# Reading a minibinder's interface with an archaeal DUF2769 protein

The binder covers a patch of helices and loops on an archaeal DUF2769 domain-containing protein, where a stretch rich in glycine and cysteine lies among nonpolar and charged side chains. The binder is a 94-residue minibinder that meets this surface with its second and fourth helices. Every structure and every change in binding described here is computed, not measured.

Target sequence: MPEEMSPEEMEQKKEMVISMCICPSCPSWVECGEKGGYCFPTIGKSDCINEESGCICGGCPVTEEMGLTNVYYCTRGSEKEQLGK

Starting binder: GKPYTERDVRRFLRDALELAMRDEDEALRRATRETLKMSIRILERAIELTEDAIREQARKGDRRRVMQLRNIRAMLVHKLPYRKAKEAARRLNQ

In silico complex, binder last:
């Protein structure tokens, strides 16, 4: 998807991702004031989650809507970051 | 293509249990791909079958397989209401 989104479009999509996110229900979730959405490129890796205690991202609406292919975005970074490795 | 069936769910769960011991990341990624193929009815059945598998592995004391099955179950449980909501929205637009 070769998109160069404006900052405004990027912020709108970020808000949509956060609204659909199921990270707060994940076994690895740590309550620290973060809103989740770690799969999204302008959010990325959590500052609070340090242990990979299970991953449910495959069941998240974001995964289906955006065609996400990776796991443990919370500890490893966004989809874009993981695909770039 | 061929519809995804209960037999496919059973094969998926068997393979996931094997992968959980060798490559947990790949087991999770495959679960993501396989759950995309499931209809609402098959998702409902898959939750039941996964719960059965959890009980079986728990009786055997296999903590790694129980953990992996619990991740799969959670994926299915969260995907089901999303799929139902999409289907309901689609029908309202008809």
């Amino acid at each position: 998807m070769p998109e160069e989104m404006s900052p405004e479009e990027m912020e709108q999509k970020k808000e949509m991702v956060i609204s659909m996110c199921i990270c707060p229900s994940c076994p690895s979730w740590v309550e620290c004031g973060e809103k989740g959405g770690y799969c999204f490129p302008t959010i990325g890796k959590s500052d609070c989650i340090n242990e990979e205690s299970g991953c449910i991202c495959g069941g998240c609406p974001v995964t289906e809507e955006m065609g996400l292919t990776n796991v443990y975005y919370c500890t490893r970074g966004s989809e874009k970051e993981q695909l770039g490795k | 293509g061929k519809p995804y069936t209960e037999r496919d769910v059973r094969r998926f769960l068997r393979d996931a249990l094997e992968l959980a011991m060798r490559d947990e990341d790949e087991a999770l990624r495959r679960a993501t791909r396989e759950t995309l193929k499931m209809s609402i009815r098959i998702l409902e059945r898959a939750i039941e079958l996964t719960e059965d598998a959890i009980r079986e592995q728990a009786r055997k004391g296999d903590r790694r397989r129980v953990m992996q099955l619990r991740n799969i179950r959670a994926m299915l449980v969260h995907k089901l209401p999303y799929r139902k909501a999409k289907e309901a929205a689609r029908r309202l637009n008809q």

Each mutant carries one replacement in the binder and is compared with the parent sequence, meaning the best design up to that point.

## 1. R83Y

What happens when tyrosine replaces Arg83 in helix 4?

Prediction: The mutant ranks far worse. Arg83 forms a salt bridge with target Glu64, whereas the tyrosine version cannot be placed reliably on the target. Losing a positive charge beside this acidic residue is the likely cause.

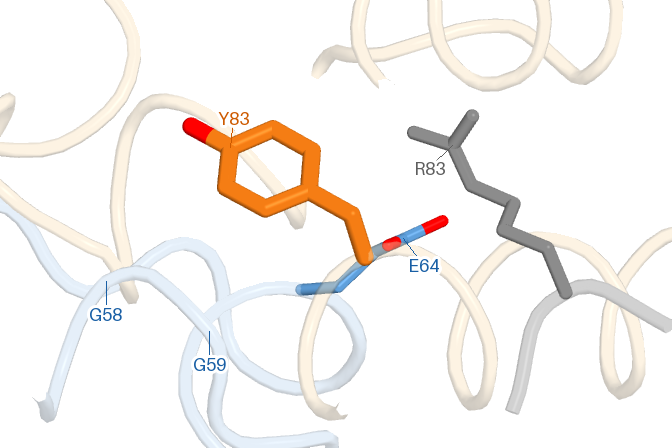
R83Y overlaid on the parent's pose near target Gly58, Gly59 and Glu64, with the old side chain gray, the new one orange and target residues blue. Only one of the repeated predictions is pictured each time, with dashes for its possible hydrogen bonds; the text follows the consensus of the predictions, so the two can differ.

## 2. E24P

How does proline fare in place of Glu24 in helix 2?

Prediction: It ranks better, and E24P joins the parent sequence. Glu24 only grazes target Tyr72, and proline makes no lasting contact. Neighboring Asp25 gains packing against target Val71, while binder Ala74 and Met75 lose contact with target Ile56 and Gly59, respectively. Proline may help by stiffening the local backbone.

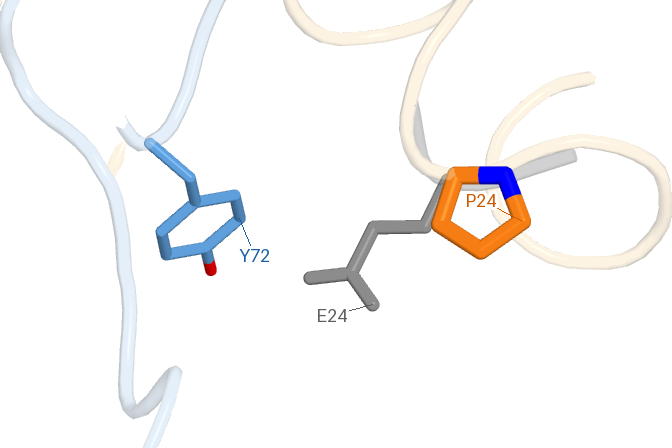
E24P beside target Tyr72.

## 3. L36R

What follows if Leu36 in helix 2 becomes arginine?

Prediction: The modelled interaction gets much weaker. Leucine rests against target Glu64, but arginine merely brushes target Thr63 and Gly67, and binder Leu28 loses contact with target Cys55. A long, charged side chain seems to fit here less well than a compact, nonpolar one.

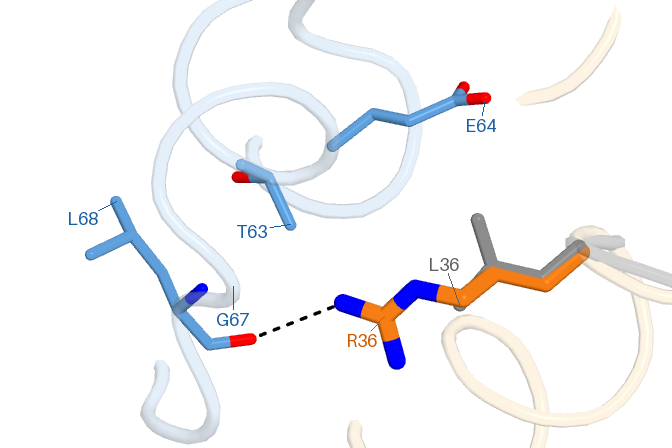
L36R with target Thr63, Glu64, Gly67 and Leu68.

## 4. N71Q

Does lengthening Asn71 in helix 4 to glutamine matter?

Prediction: The calculation disfavors it. Both amides lie against target Gly54 and hydrogen-bond to the Cys55 backbone. Helix 4 gains contacts with target Ile56, Gly58 and Gly59, but binder Leu28 parts from Cys55. The extra length may shift how the two helices sit.

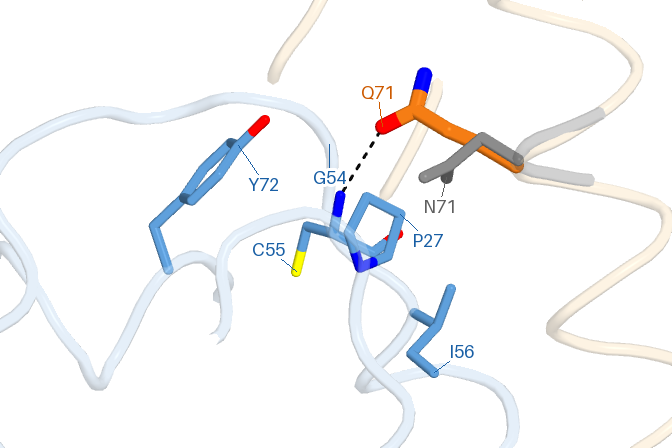
N71Q among target Pro27, Gly54, Cys55, Ile56 and Tyr72.

## 5. M67H

What does histidine do in place of Met67 in helix 4?

Prediction: This mutant is expected to be a much weaker binder. Methionine has no stable partner, and histidine only skims target Ser53. Despite some new contacts elsewhere, binder Leu28 and Asn71 lose interactions with target Cys55, and binder Met75 leaves target Ile56. Binder Asp25 also comes near the like-charged target Glu52. These indirect changes may explain the drop.

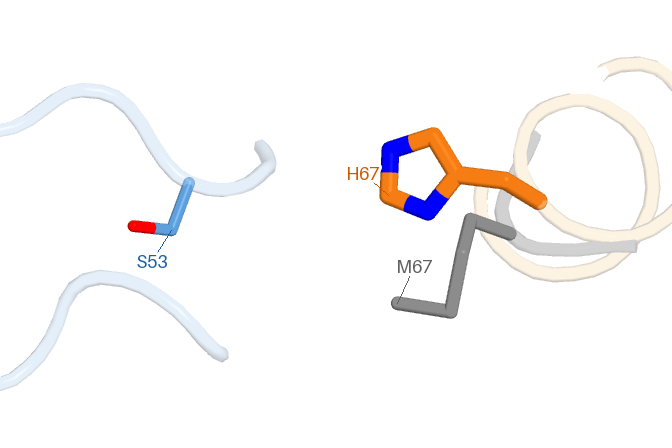
M67H beside target Ser53.

## 6. T35L

How does exchanging Thr35 in helix 2 for leucine turn out?

Prediction: The modelled interaction gets stronger, so T35L is carried forward alongside E24P. Threonine lightly touches target Gly58, and leucine lightly touches both Gly58 and Gly59. Binder Lys79 also gains a backbone-to-backbone hydrogen bond with Gly59. Leucine favors helices more than threonine does and may help seat the binder on this glycine surface.

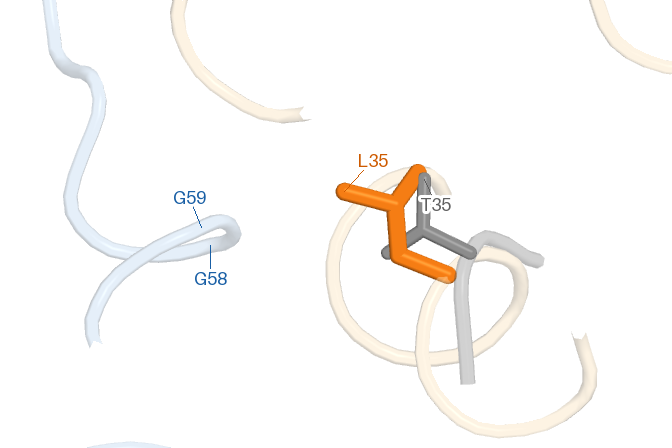
T35L with target Gly58 and Gly59.

## 7. N71Q with Leu35 present

What does glutamine at position 71 do in the updated parent sequence?

Prediction: It again ranks worse. Glutamine keeps asparagine's hydrogen bond to the target Cys55 backbone and adds packing against Gly54 and Cys55. As before, binder Met75 gains contact with target Gly59 while binder Leu28 loses Cys55. The repetition suggests that the shorter amide suits this spacing.

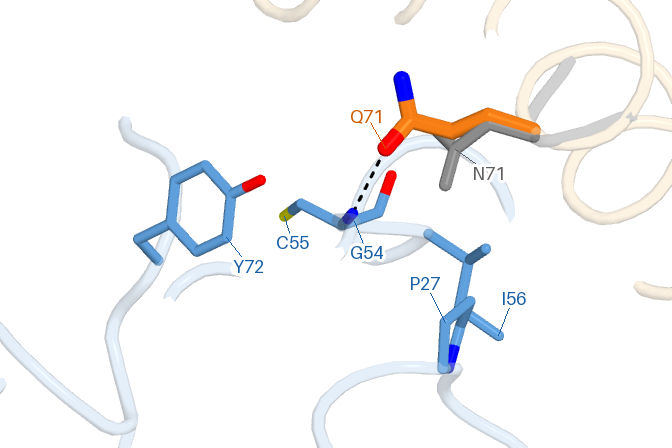
N71Q near target Pro27, Gly54, Cys55, Ile56 and Tyr72.

## 8. L36R with Leu35 present

How does arginine at position 36 behave next to the new leucine?

Prediction: A weaker binder is expected. Arginine now hydrogen-bonds to the backbones of target Thr63 and Leu68 and leans on Gly67, but gives up leucine's packing against Glu64. The new bonds may not repay the cost of taking a charged group out of water.

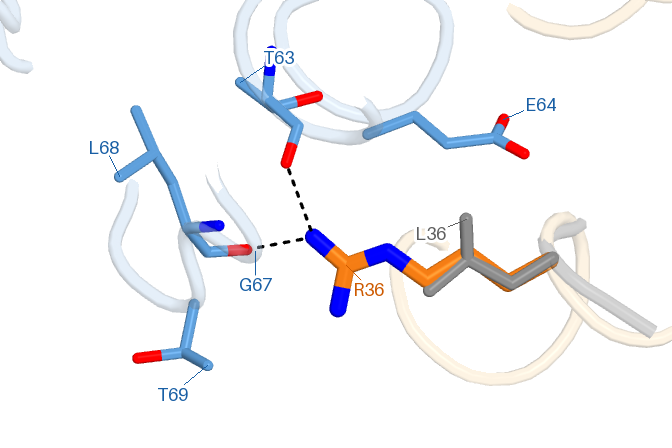
L36R with target Thr63, Glu64, Gly67, Leu68 and Thr69.

## 9. L28Q

What is the effect of turning Leu28 in helix 2 into glutamine?

Prediction: The replacement is disfavored by the calculation. Leucine nestles against target Cys55, Val71 and Tyr72. Glutamine stays against Cys55 and Val71 and adds a hydrogen bond to the Cys55 backbone, but loses Tyr72. This largely nonpolar patch probably prefers a hydrophobic partner.

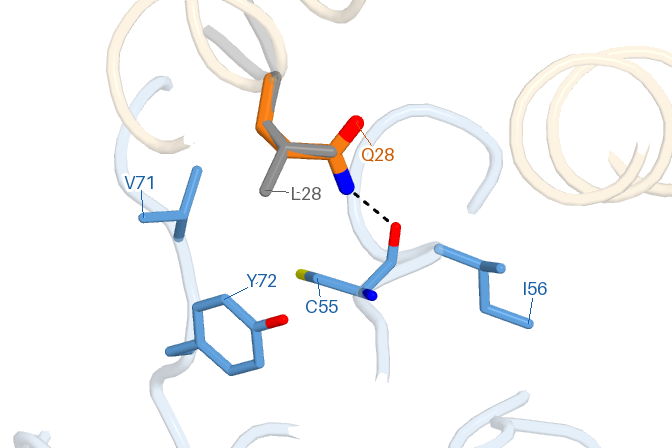
L28Q among target Cys55, Ile56, Val71 and Tyr72.

## 10. M67H with Leu35 present

Where does histidine at position 67 rank in this background?

Prediction: It ranks about level with the parent sequence, which keeps Met67. Histidine now hydrogen-bonds to the backbone of target Ser53, where methionine has no lasting contact. The earlier disruptions are absent, suggesting that this replacement's effect depends on the surrounding sequence.

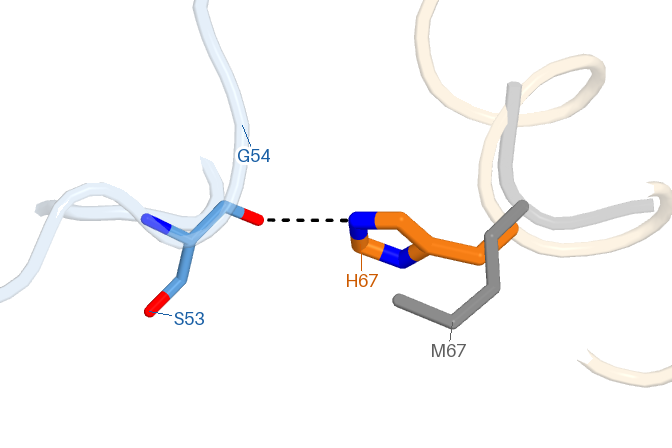
M67H beside target Ser53 and Gly54.

## 11. L36Y

What if Leu36 becomes an aromatic tyrosine?

Prediction: The mutant ranks worse. Tyrosine preserves the packing against target Glu64 and adds hydrogen bonds to the Thr63 and Leu68 backbones, while binder Lys79 gains one to the backbone of target Gly58. These contacts do not explain the result, though tyrosine, like arginine, is larger and more polar than leucine.

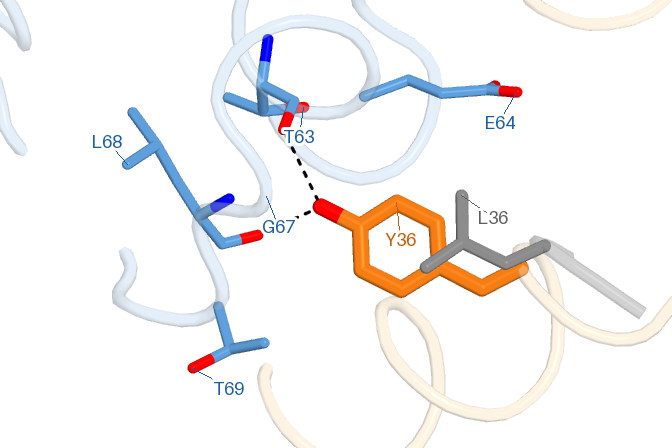
L36Y with target Thr63, Glu64, Gly67, Leu68 and Thr69.

## 12. K79Y

How does tyrosine compare with Lys79 in helix 4?

Prediction: The calculation strongly disfavors it. Lys79 lies against target Gly59, shares a backbone hydrogen bond with it and forms a salt bridge with Glu64. Tyrosine only grazes Gly59. Binder Leu28 also loses packing with target Cys55 and Val71, as does binder Tyr82 with target Glu65. The site appears to need a slender, positive side chain.

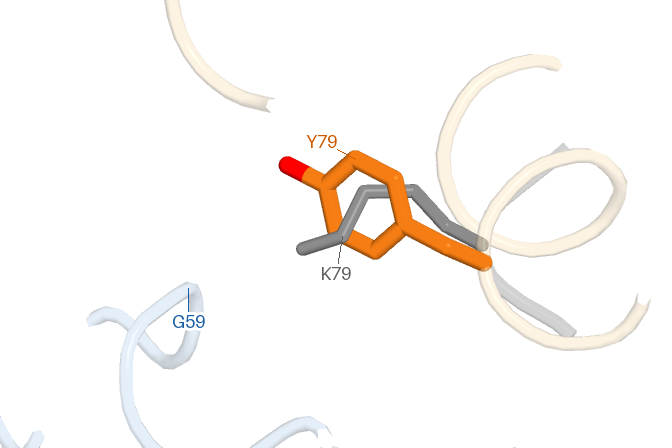
K79Y near target Gly59, with the parent overlaid on the mutant's pose.

## 13. Y82K

What comes of the opposite exchange, lysine for Tyr82 in helix 4?

Prediction: A far weaker binder is expected. Tyrosine sits against target Pro61, Glu64 and Glu65 and hydrogen-bonds to Glu65. With lysine, no dependable bound arrangement emerges. Even beside glutamates, a positive charge apparently cannot stand in for the ring and its hydroxyl.

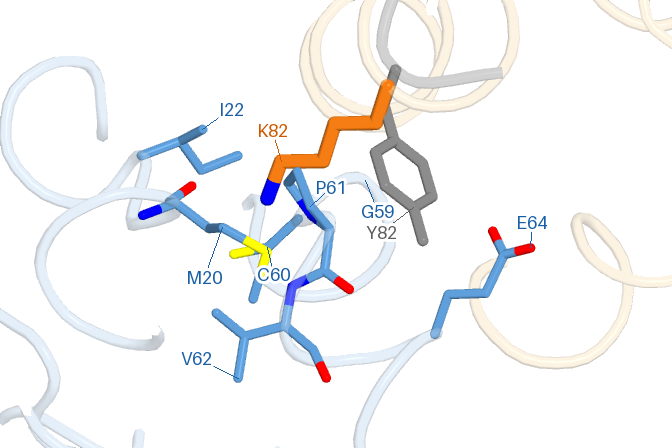
Y82K overlaid on the parent's pose near target Ile22, Pro61 and Glu64.

## 14. V66L

Does leucine in place of Val66 in helix 4 make a difference?

Prediction: The ranking is essentially unchanged, and Val66 stays. Neither side chain holds a contact with the target, which probably explains the tolerance. At target Gly59, binder Met75 gains packing while binder Lys79 loses its backbone hydrogen bond.

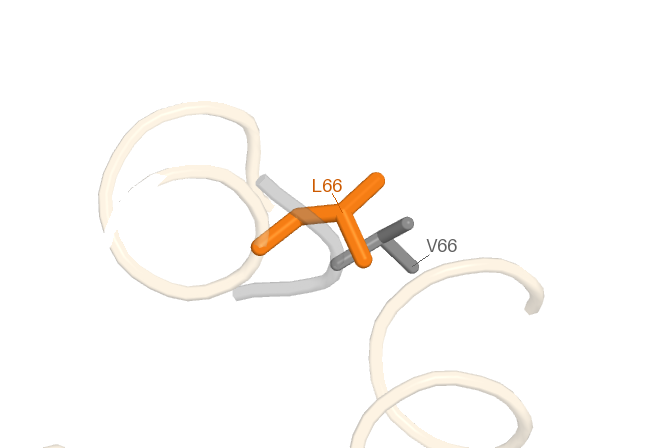
V66L, with no target residue close enough to be drawn.

## 15. D25N

What happens when Asp25 in helix 2 becomes asparagine?

Prediction: This mutant ranks far worse. Aspartate forms a salt bridge with target Arg76, and with asparagine the binder's placement becomes uncertain. Because the two side chains are nearly the same shape, the negative charge is probably what matters.

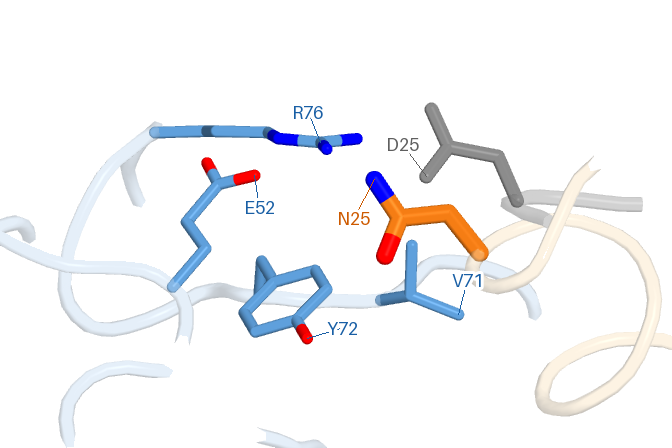
D25N overlaid on the parent's pose near target Glu52, Val71, Tyr72 and Arg76.

## 16. K86D

How does the design respond when aspartate replaces Lys86 in helix 4?

Prediction: It is heavily disfavored by the calculation. Lysine forms a salt bridge with target Glu64, while the mutant finds no well-defined position on the target. Reversing the charge likely turns attraction into repulsion.

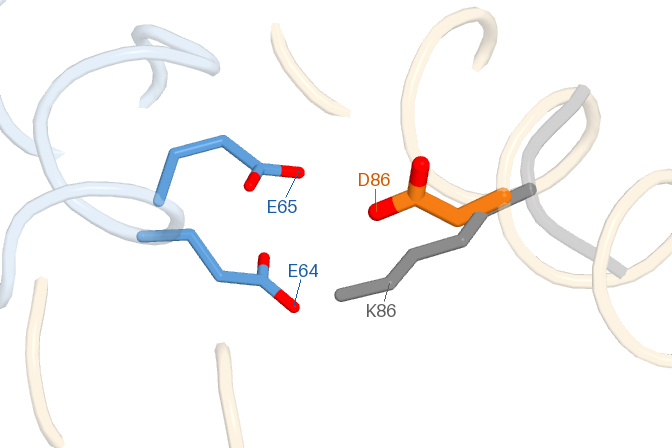
K86D overlaid on the parent's pose near target Glu64 and Glu65.

## What this target wants from a binder

The best design carries E24P and T35L. It ranks better than the starting binder, and its interface is predicted with confidence.

Final binder: GKPYTERDVRRFLRDALELAMRDPDEALRRATRELLKMSIRILERAIELTEDAIREQARKGDRRRVMQLRNIRAMLVHKLPYRKAKEAARRLNQ

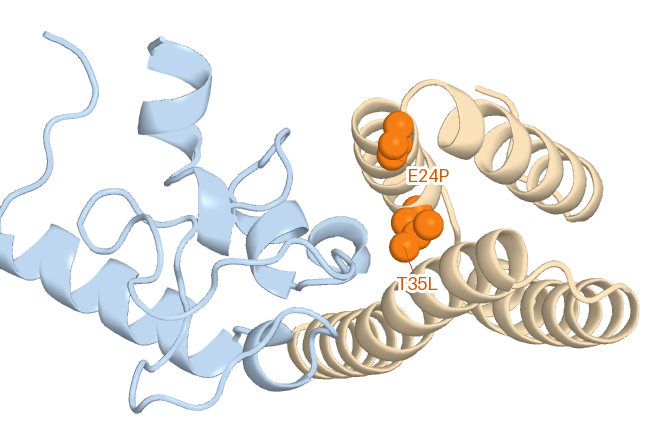
The whole final complex, with the target pale blue, the binder pale orange and the changed side chains, Pro24 and Leu35, as orange spheres.

The predictions favor complementary charges: positive side chains at binder positions 79, 83 and 86 around target Glu64, and a negative one at position 25 facing target Arg76. They also favor binder Tyr82 against target Pro61, Glu64 and Glu65, and hydrophobic Leu28 against target Cys55, Val71 and Tyr72. Compact Leu36 and the short amide of Asn71 outrank the larger replacements tried. Binder Thr32, Met75 and His78 add packing but remain untested.

At the fringe of the interface, Pro24 and Leu35 are preferred despite little direct contact. The predictions argue against removing or reversing the paired charges, giving up the ring at position 82, or placing histidine at 67, which is neutral at best. They also discourage trading the leucines at 28 and 36 for more polar residues, even when that adds hydrogen bonds.